Researcher: The target is a DUF2753 family protein from Bowmanella denitrificans.

Target sequence: MERWQSHIMAGNDCLADRQLWAAIAHYQRAIAEAEQLLDEECDAKAAVTALVVSYHNLADLYSREAEPKLAEGQLRKVHEFVLSAMRHNGNNQAMAQALNWAFTKTYQALVEHYRQYGDGQDCLVPFPTSSQSLH

Starting minibinder sequence: VEILFRMPADDDPDFREFARALGIAILRSRDGSDDDDVVRRYSFYLRPVRDDGRLVNRLTVLPRGERPQ

This is the structural model for those sequences.
């Protein structure tokens, strides 16, 4: 957990100082550290939260730098990671609870991203909201 | 400890629970303390803040009795 914290805080500090390459590198290392924490499975809520925050901090960097496709890439990566982890999670209820939260959070982030940065949209196209609505 | 979660602000109580779990894990890894010692000594806050015109969330961990605002 200390390595994850060090990288996420350094990424945030570098972004505030507009050191974009360093911020990206730190967020990428935070992602790797969070994935290792998930493999250890010793604290499911903490590890899953660290993973989602790491990916979303990187996606926010890309959005701020007018790179919506790179931001989308990160948001999709973490969502797909969560889906894969849900399929491979056997009997760990704490992990299942954390992954359910992460599924909702990462899905909502993708929906909001497409609403904000949808390209070439036809304003007359009625949309995936009706077929993808959750009820 | 202060960590920016560059995620949209919301009133998700599950997000508060998960952010708290992360804060506890950070302090446990530093001190070797158990969860009960951390909870007794610290307060945890997940609050929206403006960062360069965007709303993000900040996890703040302070000694019990202290407030971020």
């Amino acid at each position: 957990m200390e390595r994850w914290q060090s990288h996420i805080m350094a990424g945030n500090d570098c972004l505030a100082d507009r050191q974009l390459w360093a911020a990206i590198a730190h967020y990428q290392r935070a992602i790797a550290e969070a994935e290792q924490l998930l493999d250890e499975e010793c604290d499911a809520k903490a590890a899953v939260t660290a993973l989602v925050v790491s990916y979303h901090n990187l996606a926010d960097l890309y959005s701020r730098e007018a790179e919506p496709k790179l931001a989308e890439g990160q948001l999709r990566k973490v969502h797909e990671f969560v889906l894969s982890a849900m399929r491979h999670n056997g009997n760990n209820q704490a992990m299942a609870q954390a992954l359910n939260w992460a599924f909702t959070k990462t899905y909502q982030a993708l929906v909001e991203h497409y609403r904000q940065y949808g390209d070439g949209q036809d304003c007359l196209v009625p949309f995936p909201t009706s077929s993808q609505s959750l009820h | 400890v202060e960590i920016l979660f560059r995620m949209p602000a919301d009133d998700d109580p599950d997000f508060r629970e998960f952010a708290r779990a992360l804060g506890i894990a950070i302090l446990r890894s530093r001190d070797g303390s158990d969860d009960d010692d951390v909870v007794r000594r610290y307060s945890f806050y997940l609050r929206p803040v403006r960062d360069d015109g965007r709303l993000v969330n900040r996890l703040t961990v302070l000694p019990r009795g202290e407030r971020p605002q």

Modeller: All structures and binding changes here are computed rather than measured, with each mutant judged by how a structure prediction model scores its interface.

Researcher: The first mutant combines E17P, I26R and R54I. In the binder's first helix, E17 forms a salt bridge with target K45 and I26 rests on target M1 and Q5. R54, in the third strand, pairs with target D60 and lies against target R64.

Modeller: Computed binding goes down sharply, and no reliable pose emerges. Two salt-bridging side chains are gone, proline may distort the helix, and a hydrophobic contact gains a charge. Any of these could be responsible.

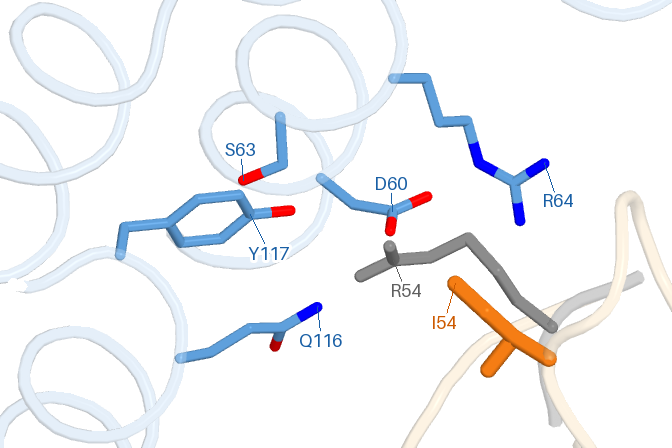
R54I laid onto the earlier pose, with the old side chain gray, the new one orange, and target D60, S63, R64, Q116 and Y117 blue. The close-ups each come from a single predicted structure, whose polar contacts are dashed; the text counts only contacts that most of the models share.

Researcher: What about F5L with V61I? F5, in the binder's first strand, sits against target V53, while V61, in the third, has no lasting target contact.

Modeller: This mutant ranks higher and becomes the parent sequence. L5 still meets V53, so an aliphatic side chain seems sufficient there, and I61 stays off the target. Binder I3 and L22 lose their packing on target I8 and A46, respectively. The contacts don't explain the gain or show which mutation supplies it.

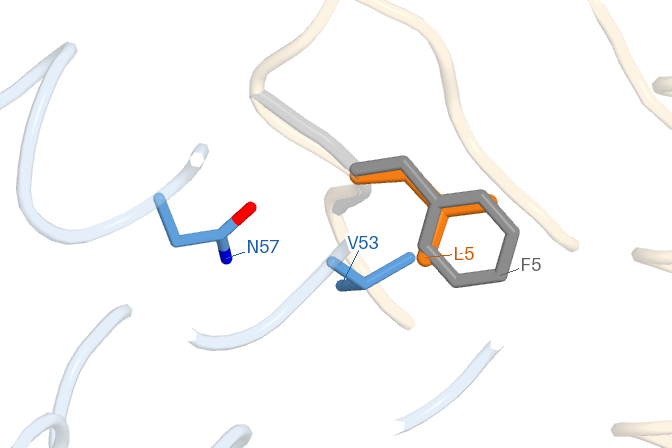
F5L beside target V53 and N57.

Researcher: Next come D12N, F15Y and A19S. The binder's loop residue D12 hydrogen-bonds to target W101 and pairs with target K105. In the helix, F15 lies on W101 and A19 grazes target T49.

Modeller: It scores far below the parent sequence. Y15 keeps the W101 contact, but neither N12 nor S19 holds on to the target, and binder F18 loses its backbone hydrogen bond to T49. Removing the charge that pairs with K105 is one plausible cause.

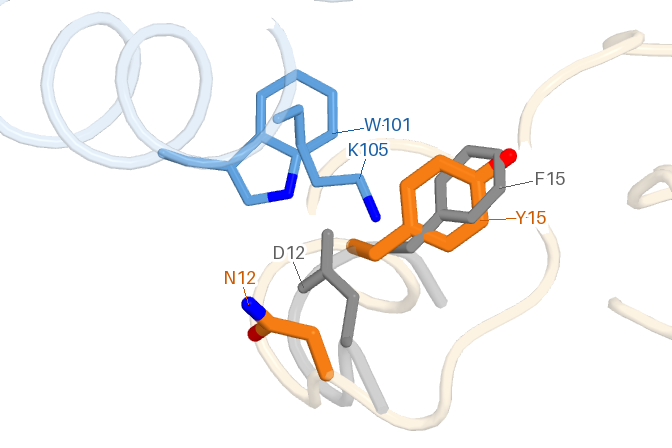
F15Y and D12N with target W101 and K105.

Researcher: How do M7A, E17L and D52Y fare? Binder M7 reaches from a loop to target V52, V53, H56 and K105. E17 pairs with target K45, and D52, in another loop, now only brushes target R64.

Modeller: Together they are predicted to diminish binding greatly. A7 retains only H56, L17 just skims target K45 and Q97, and Y52 packs against R64. That new packing probably cannot make up for a shortened methionine and a lost salt bridge.

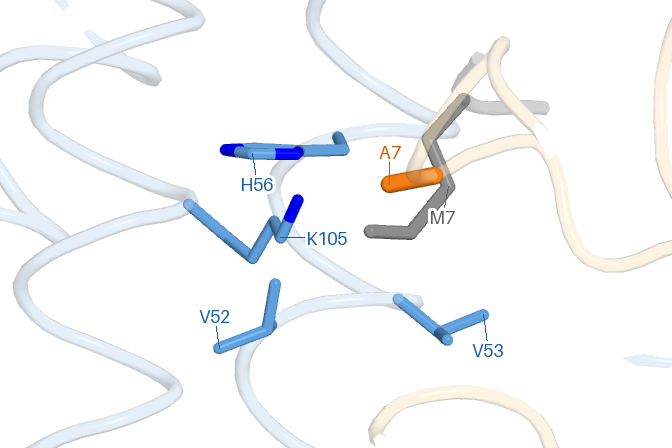
M7A with target V52, V53, H56 and K105.

Researcher: And L4N alone? L4, in the binder's first strand, hydrogen-bonds through its backbone to target N12 and N57.

Modeller: The mutant ranks lower. N4 makes only glancing contact with target M9 and N12, and both hydrogen bonds disappear, as does binder M7's packing on target H56. Asparagine is less suited to strands than leucine, so it may hold the backbone less well in place.

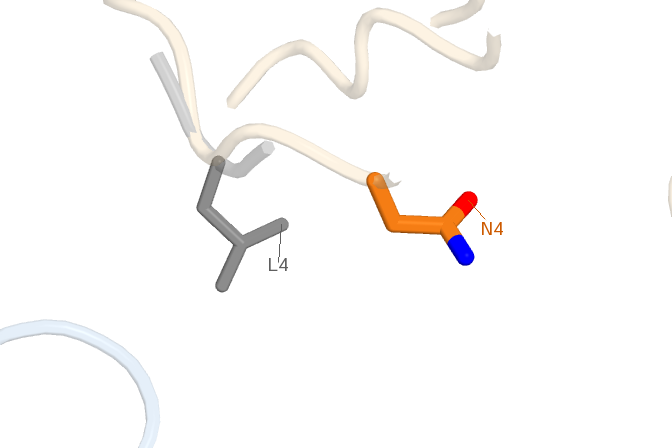
L4N, with the old binder laid onto the new pose and no target residue near enough to draw.

Researcher: Consider M7Q, E17F and F18V. Binder M7 covers the patch around target V53, and E17 pairs with target K45. In the helix, F18 packs against target K45, T49, A98 and W101.

Modeller: This one is far inferior by the score, with no dependable pose. Valine is likely too small to span F18's site, and glutamine is more polar than methionine. The acid facing K45 goes too, so the causes can't be separated.

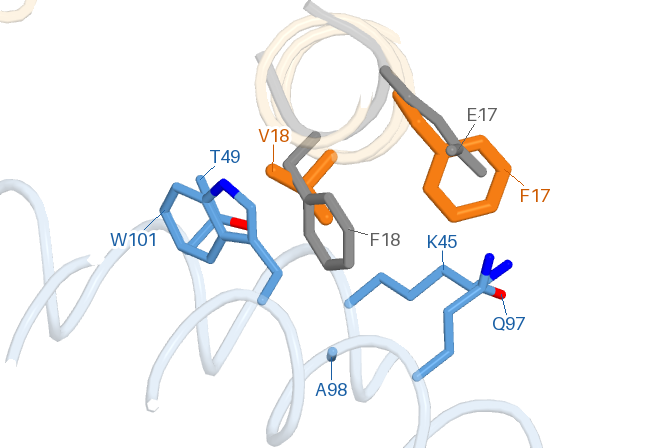
F18V and E17F with target K45, T49, Q97, A98 and W101.

Researcher: What happens with D12A, I26W and D51E? Binder D12 engages target W101 and K105, and I26 meets target M1 and Q5. D51, in the second strand, holds target R64 by a salt bridge and a backbone hydrogen bond.

Modeller: Computed binding goes down steeply. E51 preserves both links and W26 even adds a hydrogen bond to Q5, but A12 hardly reaches K105. Binder R6 also loses contact with target N12, L15 and Y27. Losing the aspartate or adding tryptophan's bulk may unsettle the wider interface.

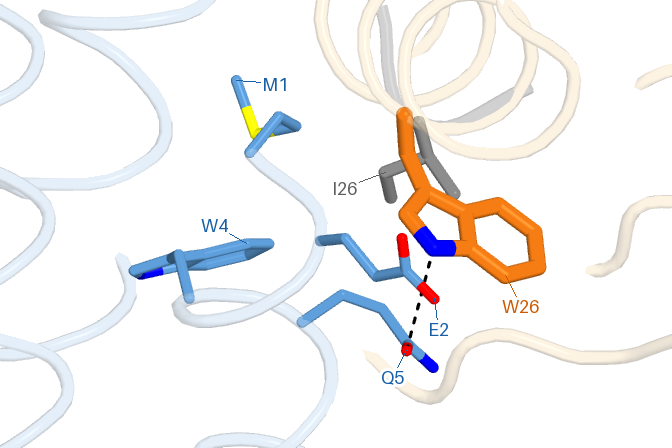
I26W with target M1, E2, W4 and Q5.

Researcher: Take L22W, I26L and R54S. On the binder's helix, L22 nestles against target M1, W4, T49 and A50, next to I26 on M1 and Q5. R54 pairs with target D60.

Modeller: The mutant ranks much lower, and its placement is uncertain. Tryptophan may overcrowd the site that leucine fills, though reshaping position 26 or losing the D60 salt bridge could also matter.

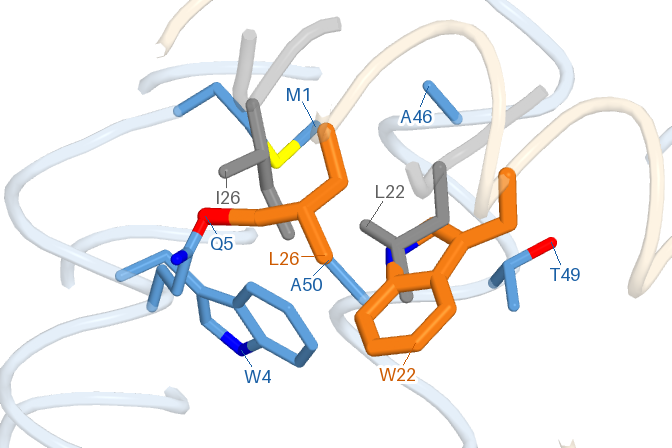
L22W and I26L with target M1, W4, Q5, A46, T49 and A50.

Researcher: What of T60S? This position in the binder's third strand has no persistent contact with the target.

Modeller: It is predicted to boost binding and is carried forward in the parent sequence. S60 stays off the target too, so the contacts offer no explanation. An effect through the binder's own fold is possible.

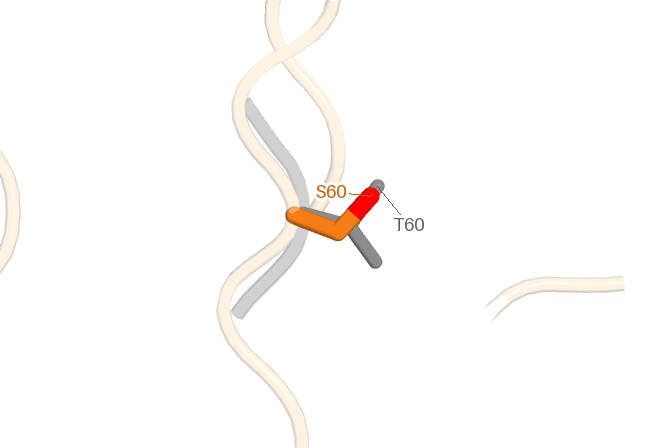
T60S, with no target residue near enough to draw.

Researcher: Now I26V by itself, at the binder's contact with target M1 and Q5.

Modeller: It scores well below the parent sequence. V26 still touches both and adds target W4, while binder S29 comes against target E2. The contacts alone don't explain such a drop, but isoleucine's extra carbon may give a better fit.

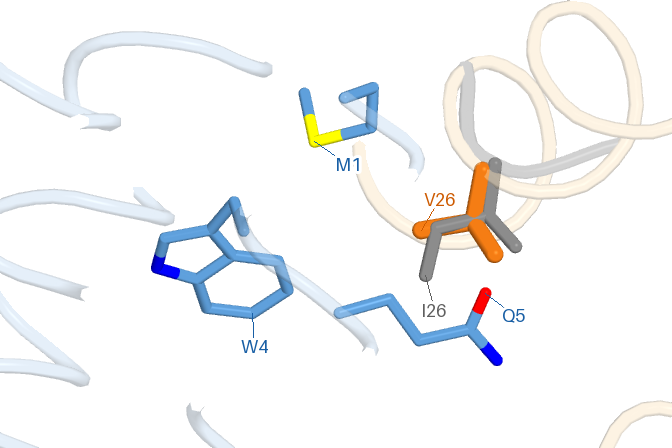
I26V with target M1, W4 and Q5.

Researcher: Then E2S, D10K and V39A. Binder E2, in the first strand, grazes target M9, and loop residue D10 now only brushes target K105. V39, in the second helix, makes no stable target contact.

Modeller: This combination is superior by the score and becomes the parent sequence. S2 still grazes M9, K10 lightly touches target Q108, and A39 remains off the interface. Binder D12 gains packing on K105 and R54 on target D60, while F15 loses it on K105. The acids at binder positions 2 and 10 appear dispensable, though no one mutation can take the credit.

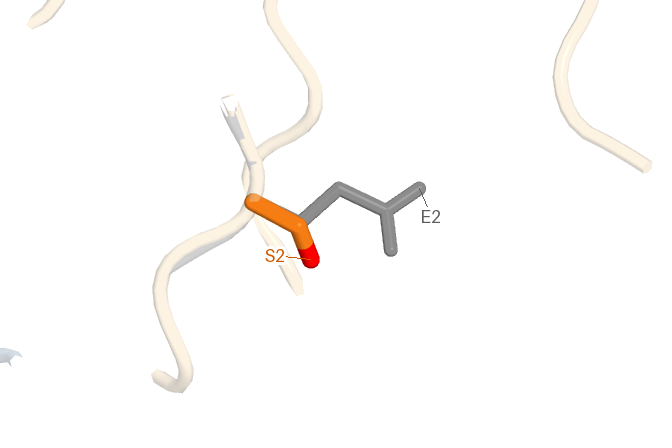
E2S, with no target residue near enough to draw.

Researcher: Suppose I26V comes with D37E. Binder I26 lies on target M1 and Q5, and D37, in the second helix, is off the interface.

Modeller: Computed binding goes down a long way. V26 keeps both neighbours, E37 finds none, and binder R54 loses its packing on target D60. Valine is the likelier cause, given its earlier result alone.

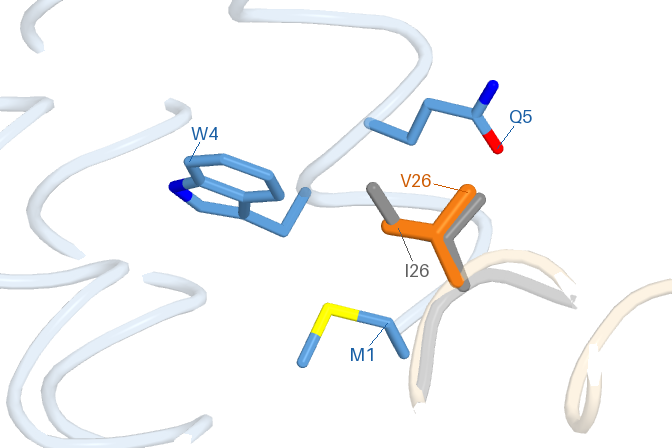
I26V near target M1, W4 and Q5.

Researcher: How about F15L and R20L in the binder's first helix? F15 rests on target W101, and R20 has no regular partner on the target.

Modeller: The pair ranks far lower. L15 still meets W101, now joined by binder M7 and D14, and L20 stays clear. However, binder I3, L4 and R6 lose contacts with target M9, N12 and L15, respectively. A smaller side chain against W101 may alter how the binder sits.

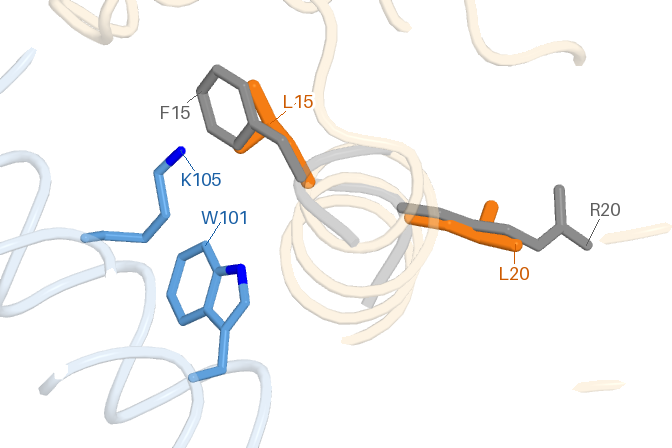
F15L and R20L with target W101 and K105.

Researcher: And F15L with L55E? Binder F15 contacts target W101, whereas L55, in the third strand, does not engage the target.

Modeller: This is also much inferior by the score. L15 stays on W101, E55 gains no partner, and binder R54 loses its packing on target D60. F15L is common to both mutants, though a charge at position 55 might also disturb the fold.

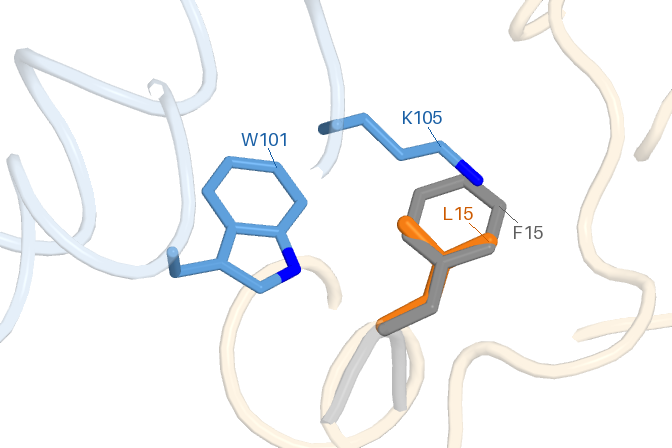
F15L beside target W101 and K105.

Researcher: What does V1A do? The binder's first residue only skims target Q5.

Modeller: It scores below the parent sequence. A1 still skims Q5 and binder S29 gains a hydrogen bond to the backbone of target E2, but binder F15 and R54 lose packing on target W101 and D60, respectively. Valine may help steady the first strand.

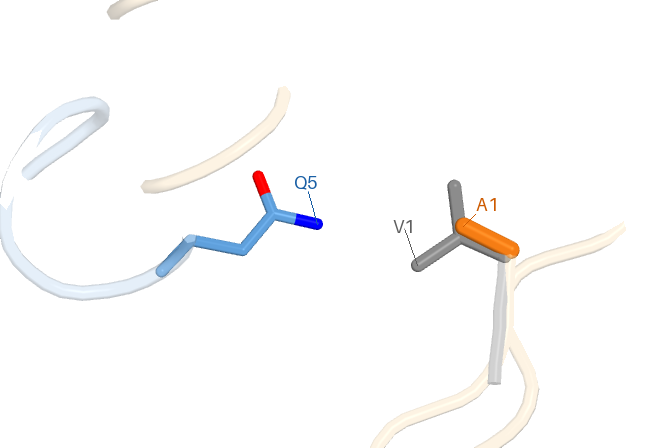
V1A with target Q5.

Researcher: What about F15L alone, at the binder's contact with target W101?

Modeller: That mutation is predicted to diminish binding substantially. L15 touches W101, and binder D14 and P8 gain packing on W101 and target E112, respectively. Yet binder I3, L4 and M7 lose their respective contacts with target M9, N12 and V53. Phenylalanine's flat ring probably fits the tryptophan in a way leucine cannot.

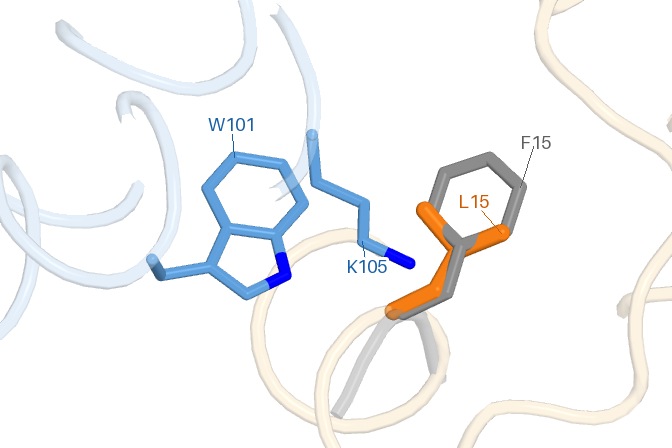
F15L next to target W101 and K105.

Researcher: Next are A9G and S29I. The binder's loop residue A9 brushes target K105, and S29, in the first helix, lightly touches target M1 and E2.

Modeller: Computed binding goes down heavily, leaving no trustworthy pose. Glycine could loosen the loop, or isoleucine could crowd the start of the target's chain.

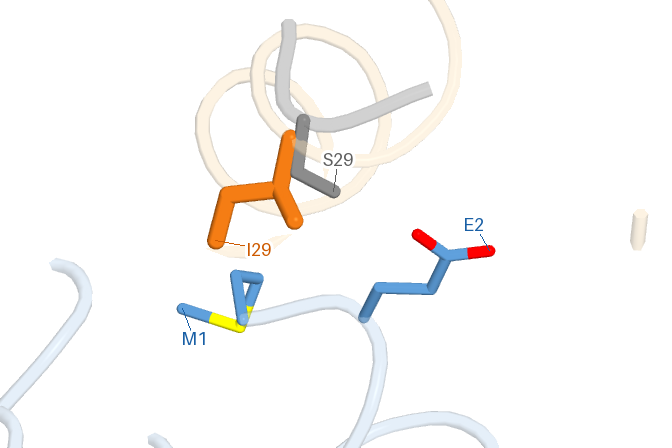
S29I laid onto the earlier pose, with target M1 and E2.

Researcher: How do L4K and F15Y compare? Binder L4's backbone bonds to target N12 and N57, and F15 lies on target W101.

Modeller: They score far below the parent sequence, and the pose moves. K4 keeps only the N12 bond, Y15 stays on W101, and binder R6 loses its hydrogen bonds to target N12 and Y27. Either a less well seated strand or tyrosine's added hydroxyl might explain it.

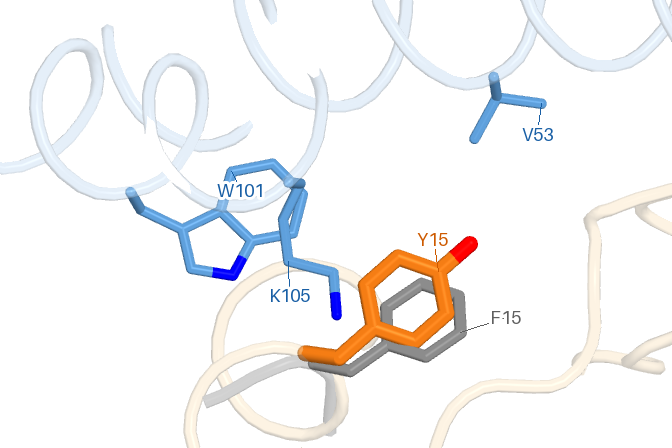
F15Y with target V53, W101 and K105.

Researcher: Consider R20L, I26V and N57V. Binder I26 meets target M1 and Q5, while helix residue R20 and strand residue N57 of the binder lack lasting target contacts.

Modeller: The mutant ranks much lower and has no well-defined pose. I26V could account for the drop, although the other mutations may add to it.

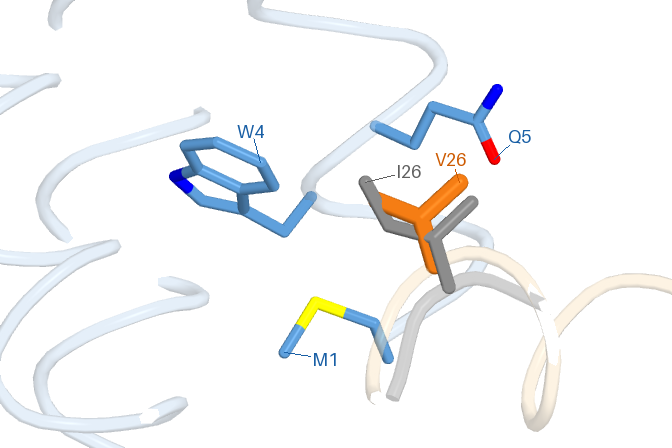
I26V laid onto the earlier pose, with target M1, W4 and Q5.

Researcher: Which design comes out best overall?

Modeller: The one carrying E2S, F5L, D10K, V39A, T60S and V61I. It scores far above the start and has a confidently predicted interface.

Final sequence: VSILLRMPAKDDPDFREFARALGIAILRSRDGSDDDDVARRYSFYLRPVRDDGRLVNRLSILPRGERPQ

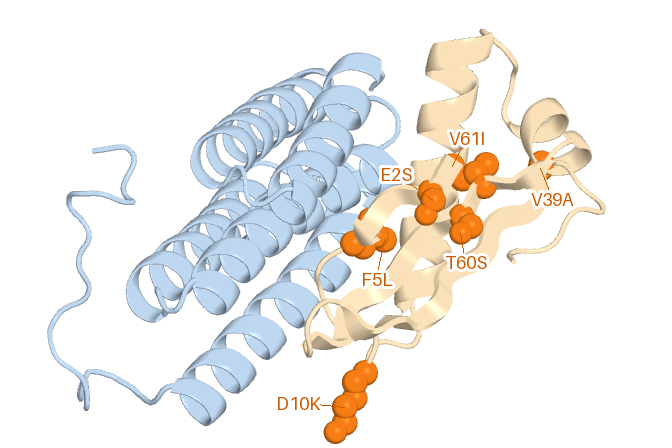
The final complex, with the target pale blue, the binder pale orange and the side chains that differ from the start as orange spheres.

Researcher: So what does this target want from a binder?

Modeller: The predictions favor a closely fitted hydrophobic helix face. Single mutations give the clearest support for binder F15 against target W101 and binder I26 against target M1 and Q5. Binder F18 and L22 fill the space between them around target T49, though they change only alongside other mutations.

In the binder's first strand and the following loop, the predictions favor V1, L4 with its backbone bonds to target N12 and N57, and hydrophobic L5 and M7 over target V53. Binder R6, never mutated, links target N12, Y27 and D60. The best design also keeps complementary charges: binder D12 with target K105, E17 with K45, D51 and D52 with R64, and R54 with D60.

The predicted gains come from mutants that leave this network largely intact and mostly change its margins or sites off the interface. The predictions argue against shrinking F15 or I26, putting polar residues at position 4, and combinations that remove those salt bridges or resize F18 or L22.